The starting design is an 87-residue minibinder set against a GNAT family protein from Stenotrophomonas indicatrix.

Target sequence: MASHSAPSLPPAFQAHLRELVLPDAVAWSNYLSLPGVIEHTSWGDVSAEALQRQIVDHARNTRCRRWAILDSDGQLLGTVGLNDIDIEHHRAELAYDLSPAHQGRGLAIGAARAVIAWAHTALGCVRVQATVLDSNL

Starting binder sequence: MRRRRSSRSRVEEFRLGDFNVKAVEERDEDTEANSLFVLSERILPDGRRQFLLFYDRLDSDADLDDLDDEIKEVIEEVKEKIREKAR

The predicted pose of the binder on its target:
Amino acid sequence: MASHSAPSLPPAFQAHLRELVLPDAVAWSNYLSLPGVIEHTSWGDVSAEALQRQIVDHARNTRCRRWAILDSDGQLLGTVGLNDIDIEHHRAELAYDLSPAHQGRGLAIGAARAVIAWAHTALGCVRVQATVLDSNL
Amino acid sequence: MRRRRSSRSRVEEFRLGDFNVKAVEERDEDTEANSLFVLSERILPDGRRQFLLFYDRLDSDADLDDLDDEIKEVIEEVKEKIREKAR
């Protein structure tokens, strides 16, 4: 059941999702380290090395899954995924982060809808919730 | 080439405290899925936006028009969660 294709975004977003991979950690760290981005969030160490460890841990952890959001040139726009996956109760929590340059495009909601659809097909999830705090800096 | 079947949706918008709330009730004819998305947003004093998103898959065996009581129950449940976050 874990072998489903990545969630699919509508073409109008000019972006796609794929599994998060170790080389992504550098670009991910770069935008998370920008001033104000992780302020008042639960993010801790956002060095590339720490994020590489999170990518490895996510690949081993059946209670979470995370995808990179990329533009057509392969630039990392953000990440989106599921936390606290509860197969028994058919629920999950959704989380995302976006590079500040790409906030306000409706991309977060589009990515969330794509991941929710994936969670139903791949995991049988019928209830998903998220609390997200966007930076306006 | 066009993919023919359109989804059917109903939208309710309201305020709850300082949240702007949009409840979107959808039926996808291809998958026969009924769903409820509740999207809510407020601007915090520091200028940042807070989004709360709730998704429930509804009874697929029913027509969307026949789900009004279930939808009302889920929306009231979600409203309480929104109120808790506002505190």

The binder's fifth strand, from Arg49 to Arg57, pairs through backbone hydrogen bonds with the target stretch from Val126 to Asp134. Binder Phe37, Leu39 and Tyr55 lean on a target helix bearing Ile109, Arg113 and Ile116, while binder Glu26, Asp56 and Glu77 form salt bridges with target arginines. Every structure and outcome here is computed, and none has been checked by experiment. Each variant is built on, and compared with, the best design so far, the incumbent.

What does Gln50Met do in the pairing strand? Computed binding goes down sharply. Gln50 only grazes the target, whereas methionine packs against target Thr131 and Leu133. But binder Arg48 loses its contacts with target Glu39 and Leu133, so the local gain may come at the cost of a shifted interface.

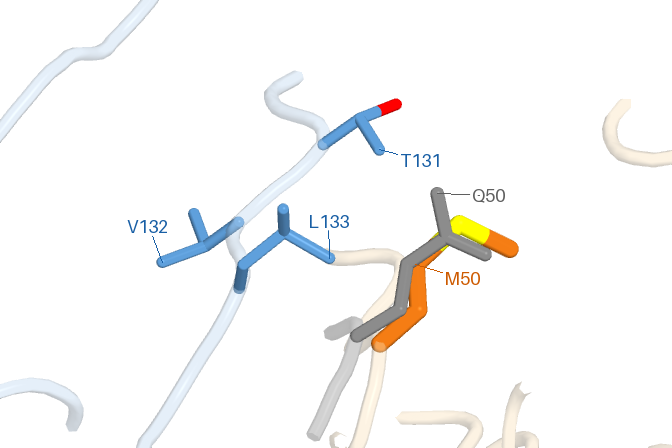
Gln50Met beside target Thr131, Val132 and Leu133, with the old side chain gray, the new one orange and target residues blue. The close-ups each come from a single predicted structure, whose polar contacts are dashed; the text counts only contacts that most of the models share.

How does Phe51Leu + Tyr55Glu fare? It is predicted to be very damaging. Leu51 trades target Asp134 for Ile109. Glu55 hydrogen-bonds to target His120 but gives up the tyrosine's packing on Val126 and Val128. A charge probably suits this greasy patch poorly, though either substitution could contribute.

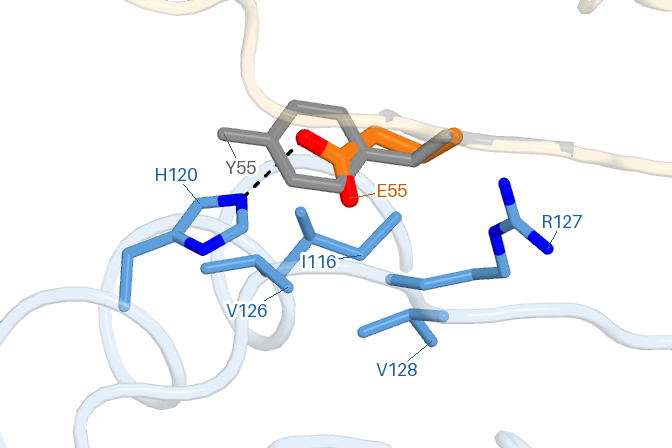
Tyr55Glu near target Ile116, His120, Val126, Arg127 and Val128.

And Phe51Leu + Tyr55Asn? Predicted affinity falls, though less steeply. Leu51 retains only its backbone bond to target Val132, and Asn55 packs on Ile116 alone. With leucine common to both variants, the comparison suggests that a neutral side chain at 55 costs less than an acidic one.

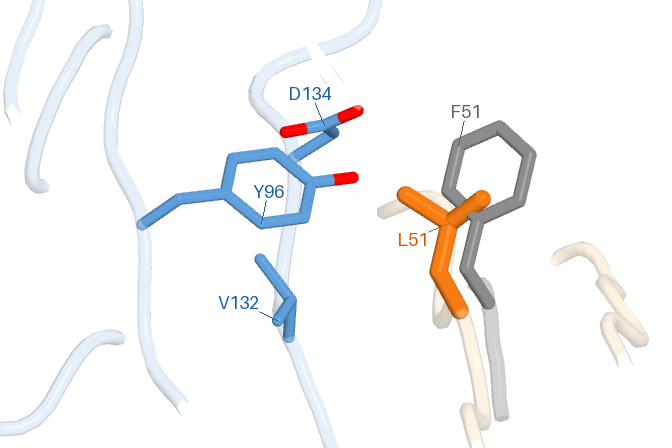
Phe51Leu near target Tyr96, Val132 and Asp134.

What happens with Phe51Arg + Leu53Ile? The pair is expected to help, and becomes the incumbent. Where phenylalanine merely packed on target Asp134, Arg51 forms a salt bridge, hydrogen-bonds to Tyr96 and lies against Ile109. Ile53 adds packing on target Ala130. Arginine's long stem and charged tip seem suited to this mixed surface, but the credit cannot be divided.

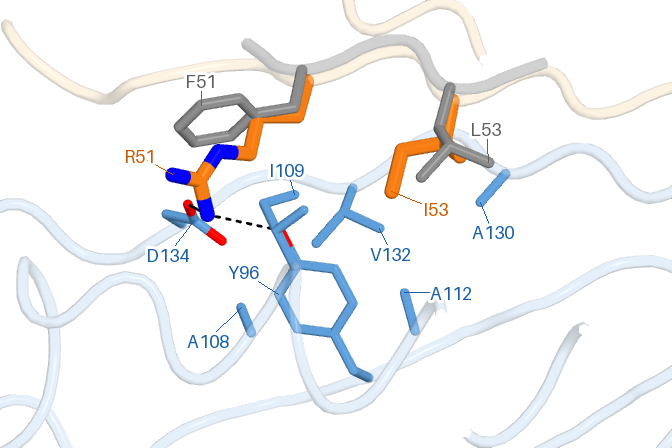
Phe51Arg + Leu53Ile among target Tyr96, Ile109, Ala130, Val132 and Asp134.

Does Arg48Glu + Lys85Arg change anything? Computed binding stays about level, and the incumbent stands. Arg48 had hydrogen bonds to the backbone of target Gly36 and Glu39, plus a salt bridge to Glu39; Glu48 just rests on His40. Binder position 85, in the helix, goes from slight contact to nothing steady. Even Arg51's salt bridge lapses, so the contacts leave the level result unexplained.

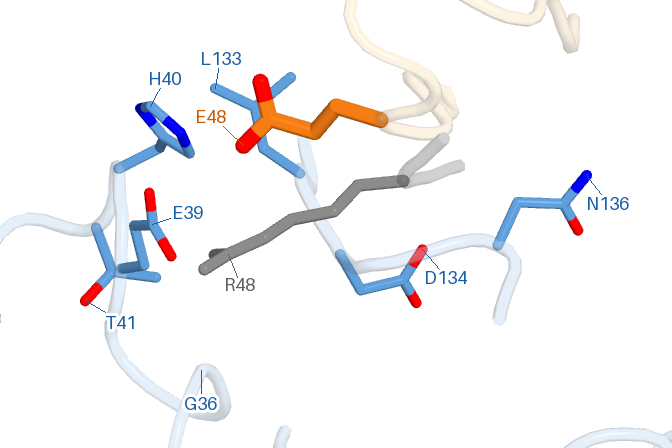
Arg48Glu near target Gly36, Glu39, His40 and Leu133.

What about Phe37Ile, in the binder's fourth strand? It is predicted to be tolerated, without displacing the incumbent. Phenylalanine spans target Ile109, Arg113 and Ile116, while isoleucine reaches only Arg113. Its branched shape favors strands, which might offset the shorter reach.

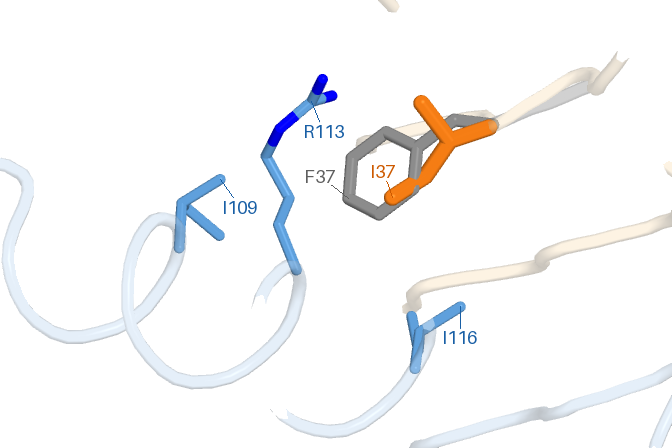
Phe37Ile facing target Ile109, Arg113 and Ile116.

Where does Phe37Glu + Arg48Gln lead? Predicted affinity falls a long way. Glu37 forms a salt bridge with target Arg113, but binder Glu26 loses its own, and Phe37's hydrophobic packing is gone. Gln48 drops the bonds to the target loop at Gly36 and Glu39. Since the earlier change at 48 passed quietly, suspicion rests on Glu37.

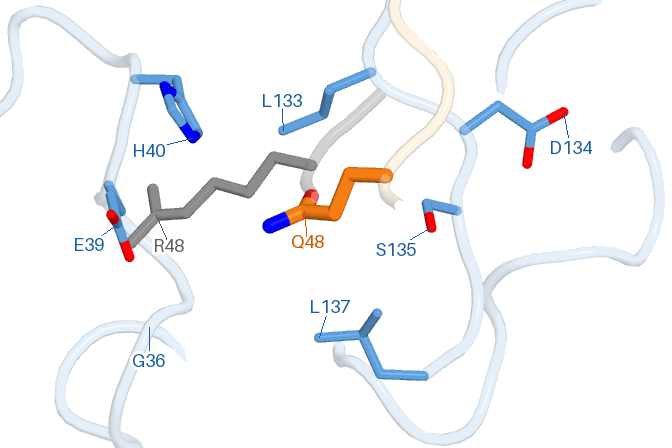
Arg48Gln near target Gly36, Glu39, Leu133 and Ser135.

What does reversing a helix charge with Lys85Glu do? Computed binding hardly moves, so the incumbent stays. Both side chains only brush target Thr131, presumably too lightly for charge to matter.

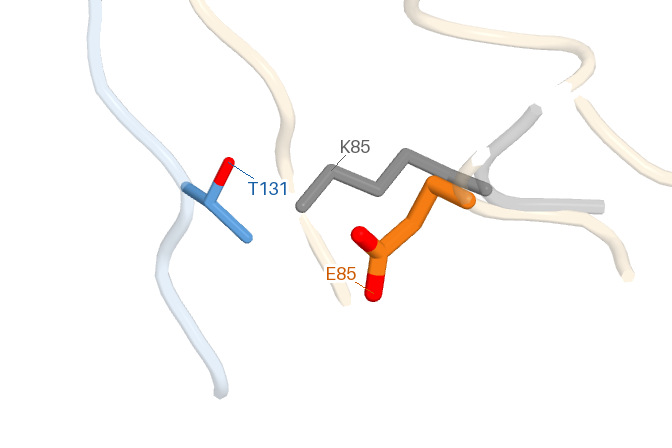
Lys85Glu near target Thr131.

How about Arg48Ala + Phe54Val? These too are predicted to be tolerated, and are not carried forward. Ala48 surrenders the arginine's loop contacts, while Val54 packs on target Arg127 as phenylalanine did. Binder Asp46 picks up target His40, perhaps compensating. Neither large side chain appears essential.

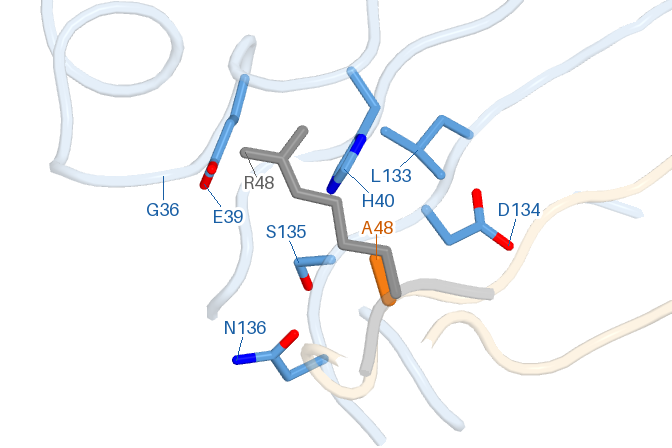
Arg48Ala near target Gly36, Glu39, His40 and Asp134.

What comes of Leu52Met + Arg57Lys? Predicted affinity rises, making this the incumbent. Met52 touches target Thr131 more lightly than leucine did. Lys57 loses the hydrogen bond to target His120 but still packs on it and Val126. Nearby, binder Tyr55 and Asp56 gain packing on target Val128 and Arg127, so this end of the strand may settle better, through either substitution.

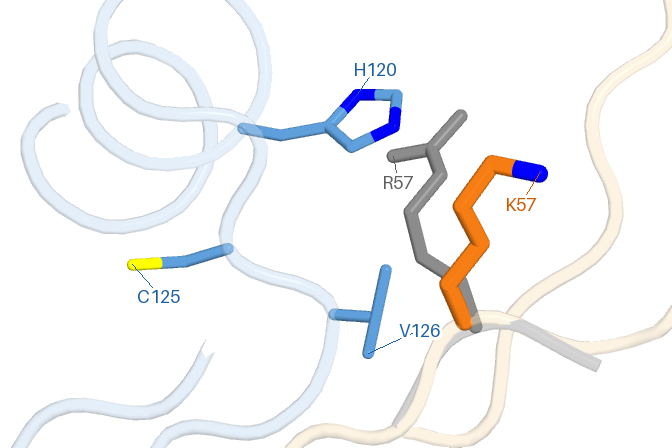
Arg57Lys beside target His120, Cys125 and Val126.

What does Tyr55Trp make of the same region? It is predicted to be advantageous and takes over as incumbent. Tryptophan keeps the tyrosine's contacts with target Ile116, Val126 and Val128, and adds His120 and Arg127. As a lone substitution, it argues that a broader ring better fills the space between the target's helix and strand.

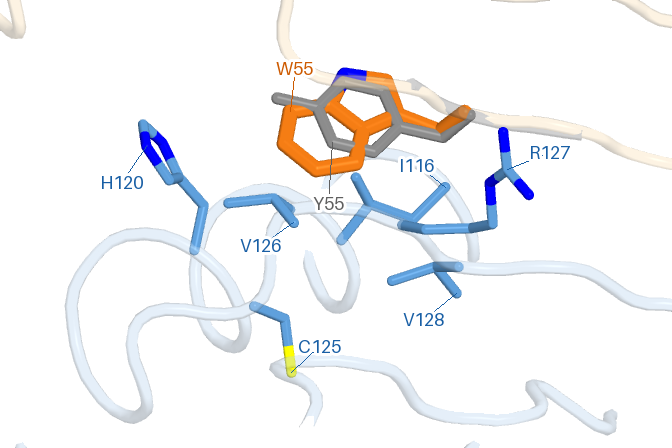
Tyr55Trp among target Ile116, His120, Val126, Arg127 and Val128.

What of Val24Lys, in the binder's third strand? Computed binding goes down. Valine skims target Arg113, and lysine makes no lasting contact. Repulsion between positive charges is possible, and binder Glu77 also loses its salt bridge to target Arg127, but the cause is uncertain.

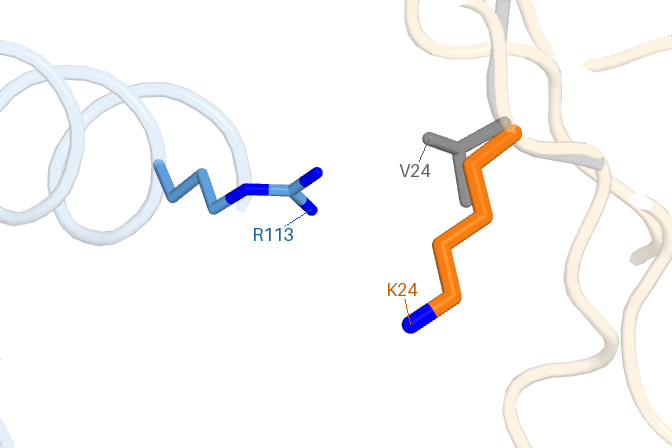
Val24Lys near target Arg113.

How does Trp55Met compare? It is expected to hurt badly. Methionine keeps the backbone bond to target Val128 but packs only on Ile116, which binder Phe37 now stops touching. Hydrophobicity alone seems insufficient; the position appears to need a wide aromatic face.

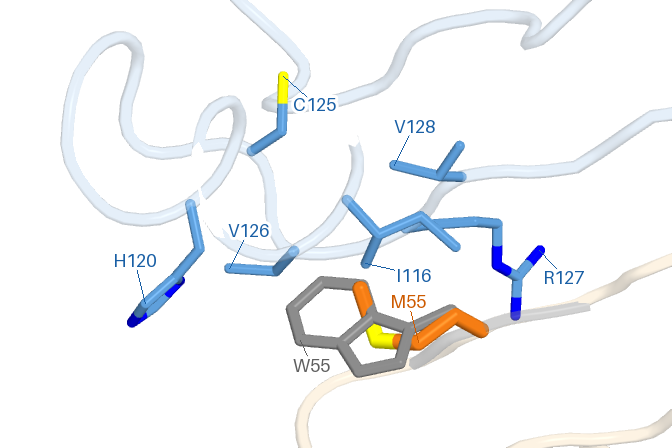
Trp55Met among target Ile116, His120, Val126, Arg127 and Val128.

What follows from Asp46Ser + Arg51Met? Predicted affinity falls. Binder position 46, in a loop, has only a faint contact with target Leu137 to lose. Met51 keeps the backbone pairing but forfeits target Tyr96, Ile109 and Asp134, making the missing arginine the likelier cause.

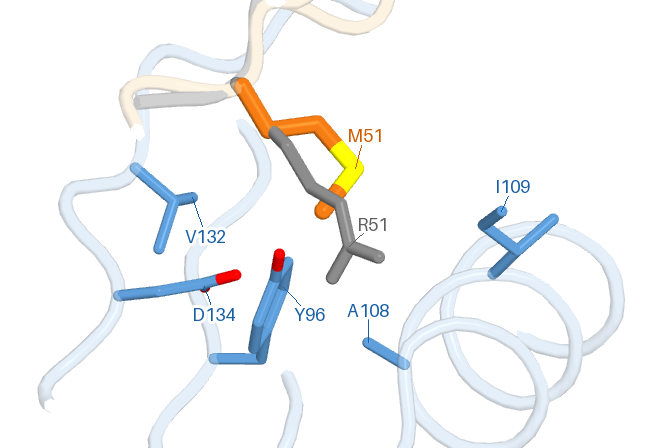
Arg51Met near target Tyr96, Ile109, Val132 and Asp134.

And Gly47Ser + Lys57Glu? This pair is predicted to be damaging. Ser47, like glycine, scarcely meets the target. Glu57 keeps its packing and adds a hydrogen bond to target His120, yet binder Asp56 loses packing on target Arg127, and binder Lys81 its bond to Gln129. Either the reversed charge or the loss of glycine's flexibility could be responsible.

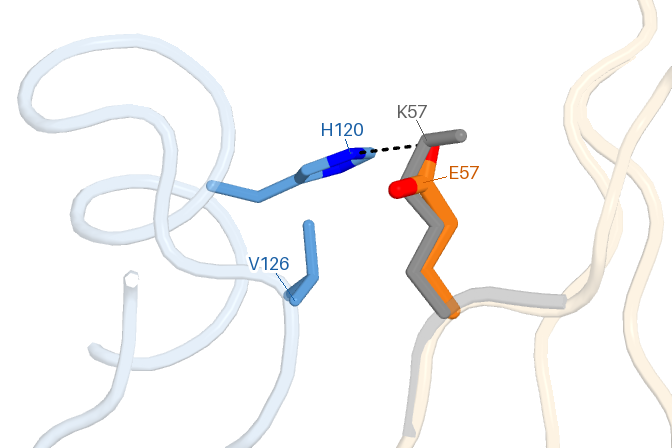
Lys57Glu beside target His120 and Val126.

What is the effect of Phe37Leu + Lys81Tyr? Computed binding goes down steeply. Leu37 keeps target Arg113 but loses both isoleucines. On the binder helix, Tyr81 escapes the lysine's like-charge approach to target Arg127 and hydrogen-bonds to Thr131 instead of Gln129. Isoleucine at 37 shed the same contacts harmlessly in an earlier incumbent, so lost packing alone is an incomplete explanation.

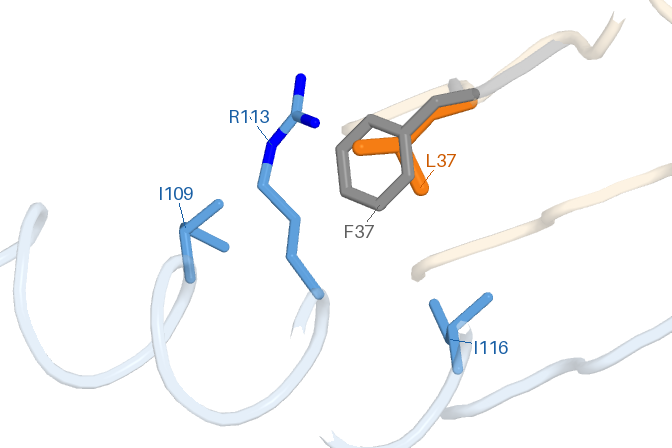
Phe37Leu facing target Ile109, Arg113 and Ile116.

How does a different ring behave, in Phe37His? It is expected to hurt a great deal. Histidine hydrogen-bonds to target Arg113 and packs on it, but leaves Ile109 and Ile116. Taken with the glutamate variant, this suggests that polar groups sit poorly here, even when they find a partner.

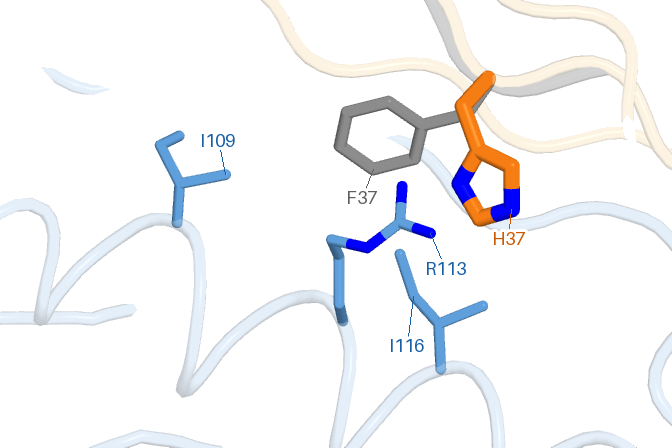
Phe37His facing target Ile109, Arg113 and Ile116.

The best design overall carries Phe51Arg + Leu52Met + Leu53Ile + Tyr55Trp + Arg57Lys. Its predicted binding is far better than the starting design's, and its interface is modelled with confidence.

Final binder sequence: MRRRRSSRSRVEEFRLGDFNVKAVEERDEDTEANSLFVLSERILPDGRRQRMIFWDKLDSDADLDDLDDEIKEVIEEVKEKIREKAR

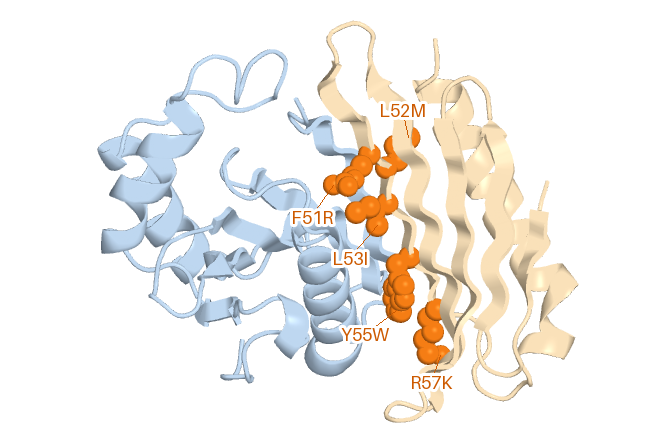
The final complex, with the target pale blue, the binder pale orange and side chains that differ from the start as orange spheres.

What, then, does this target want? The predictions favor a binder strand paired along target Val126 to Asp134, with two leading side chains. Binder position 55 does best with a broad aromatic, tryptophan, covering target Ile116, His120, Val126 and Val128. Position 51 does best with arginine, reaching target Tyr96, Ile109 and Asp134. Ile53, Met52 and Lys57 belong to the favored design, though none was tested alone. Phenylalanine at 37 covers the target helix, with isoleucine the only tolerated alternative seen, and the acids at 26, 56 and 77 meet target Arg113 and Arg127. Positions 48, 54 and 85 look permissive.

The predictions discourage polar residues at 37, non-aromatic ones at 55, methionine at 50 and lysine at 24. At 37 and 55 especially, a new hydrogen bond or salt bridge is not expected to repay the loss of a well-placed ring.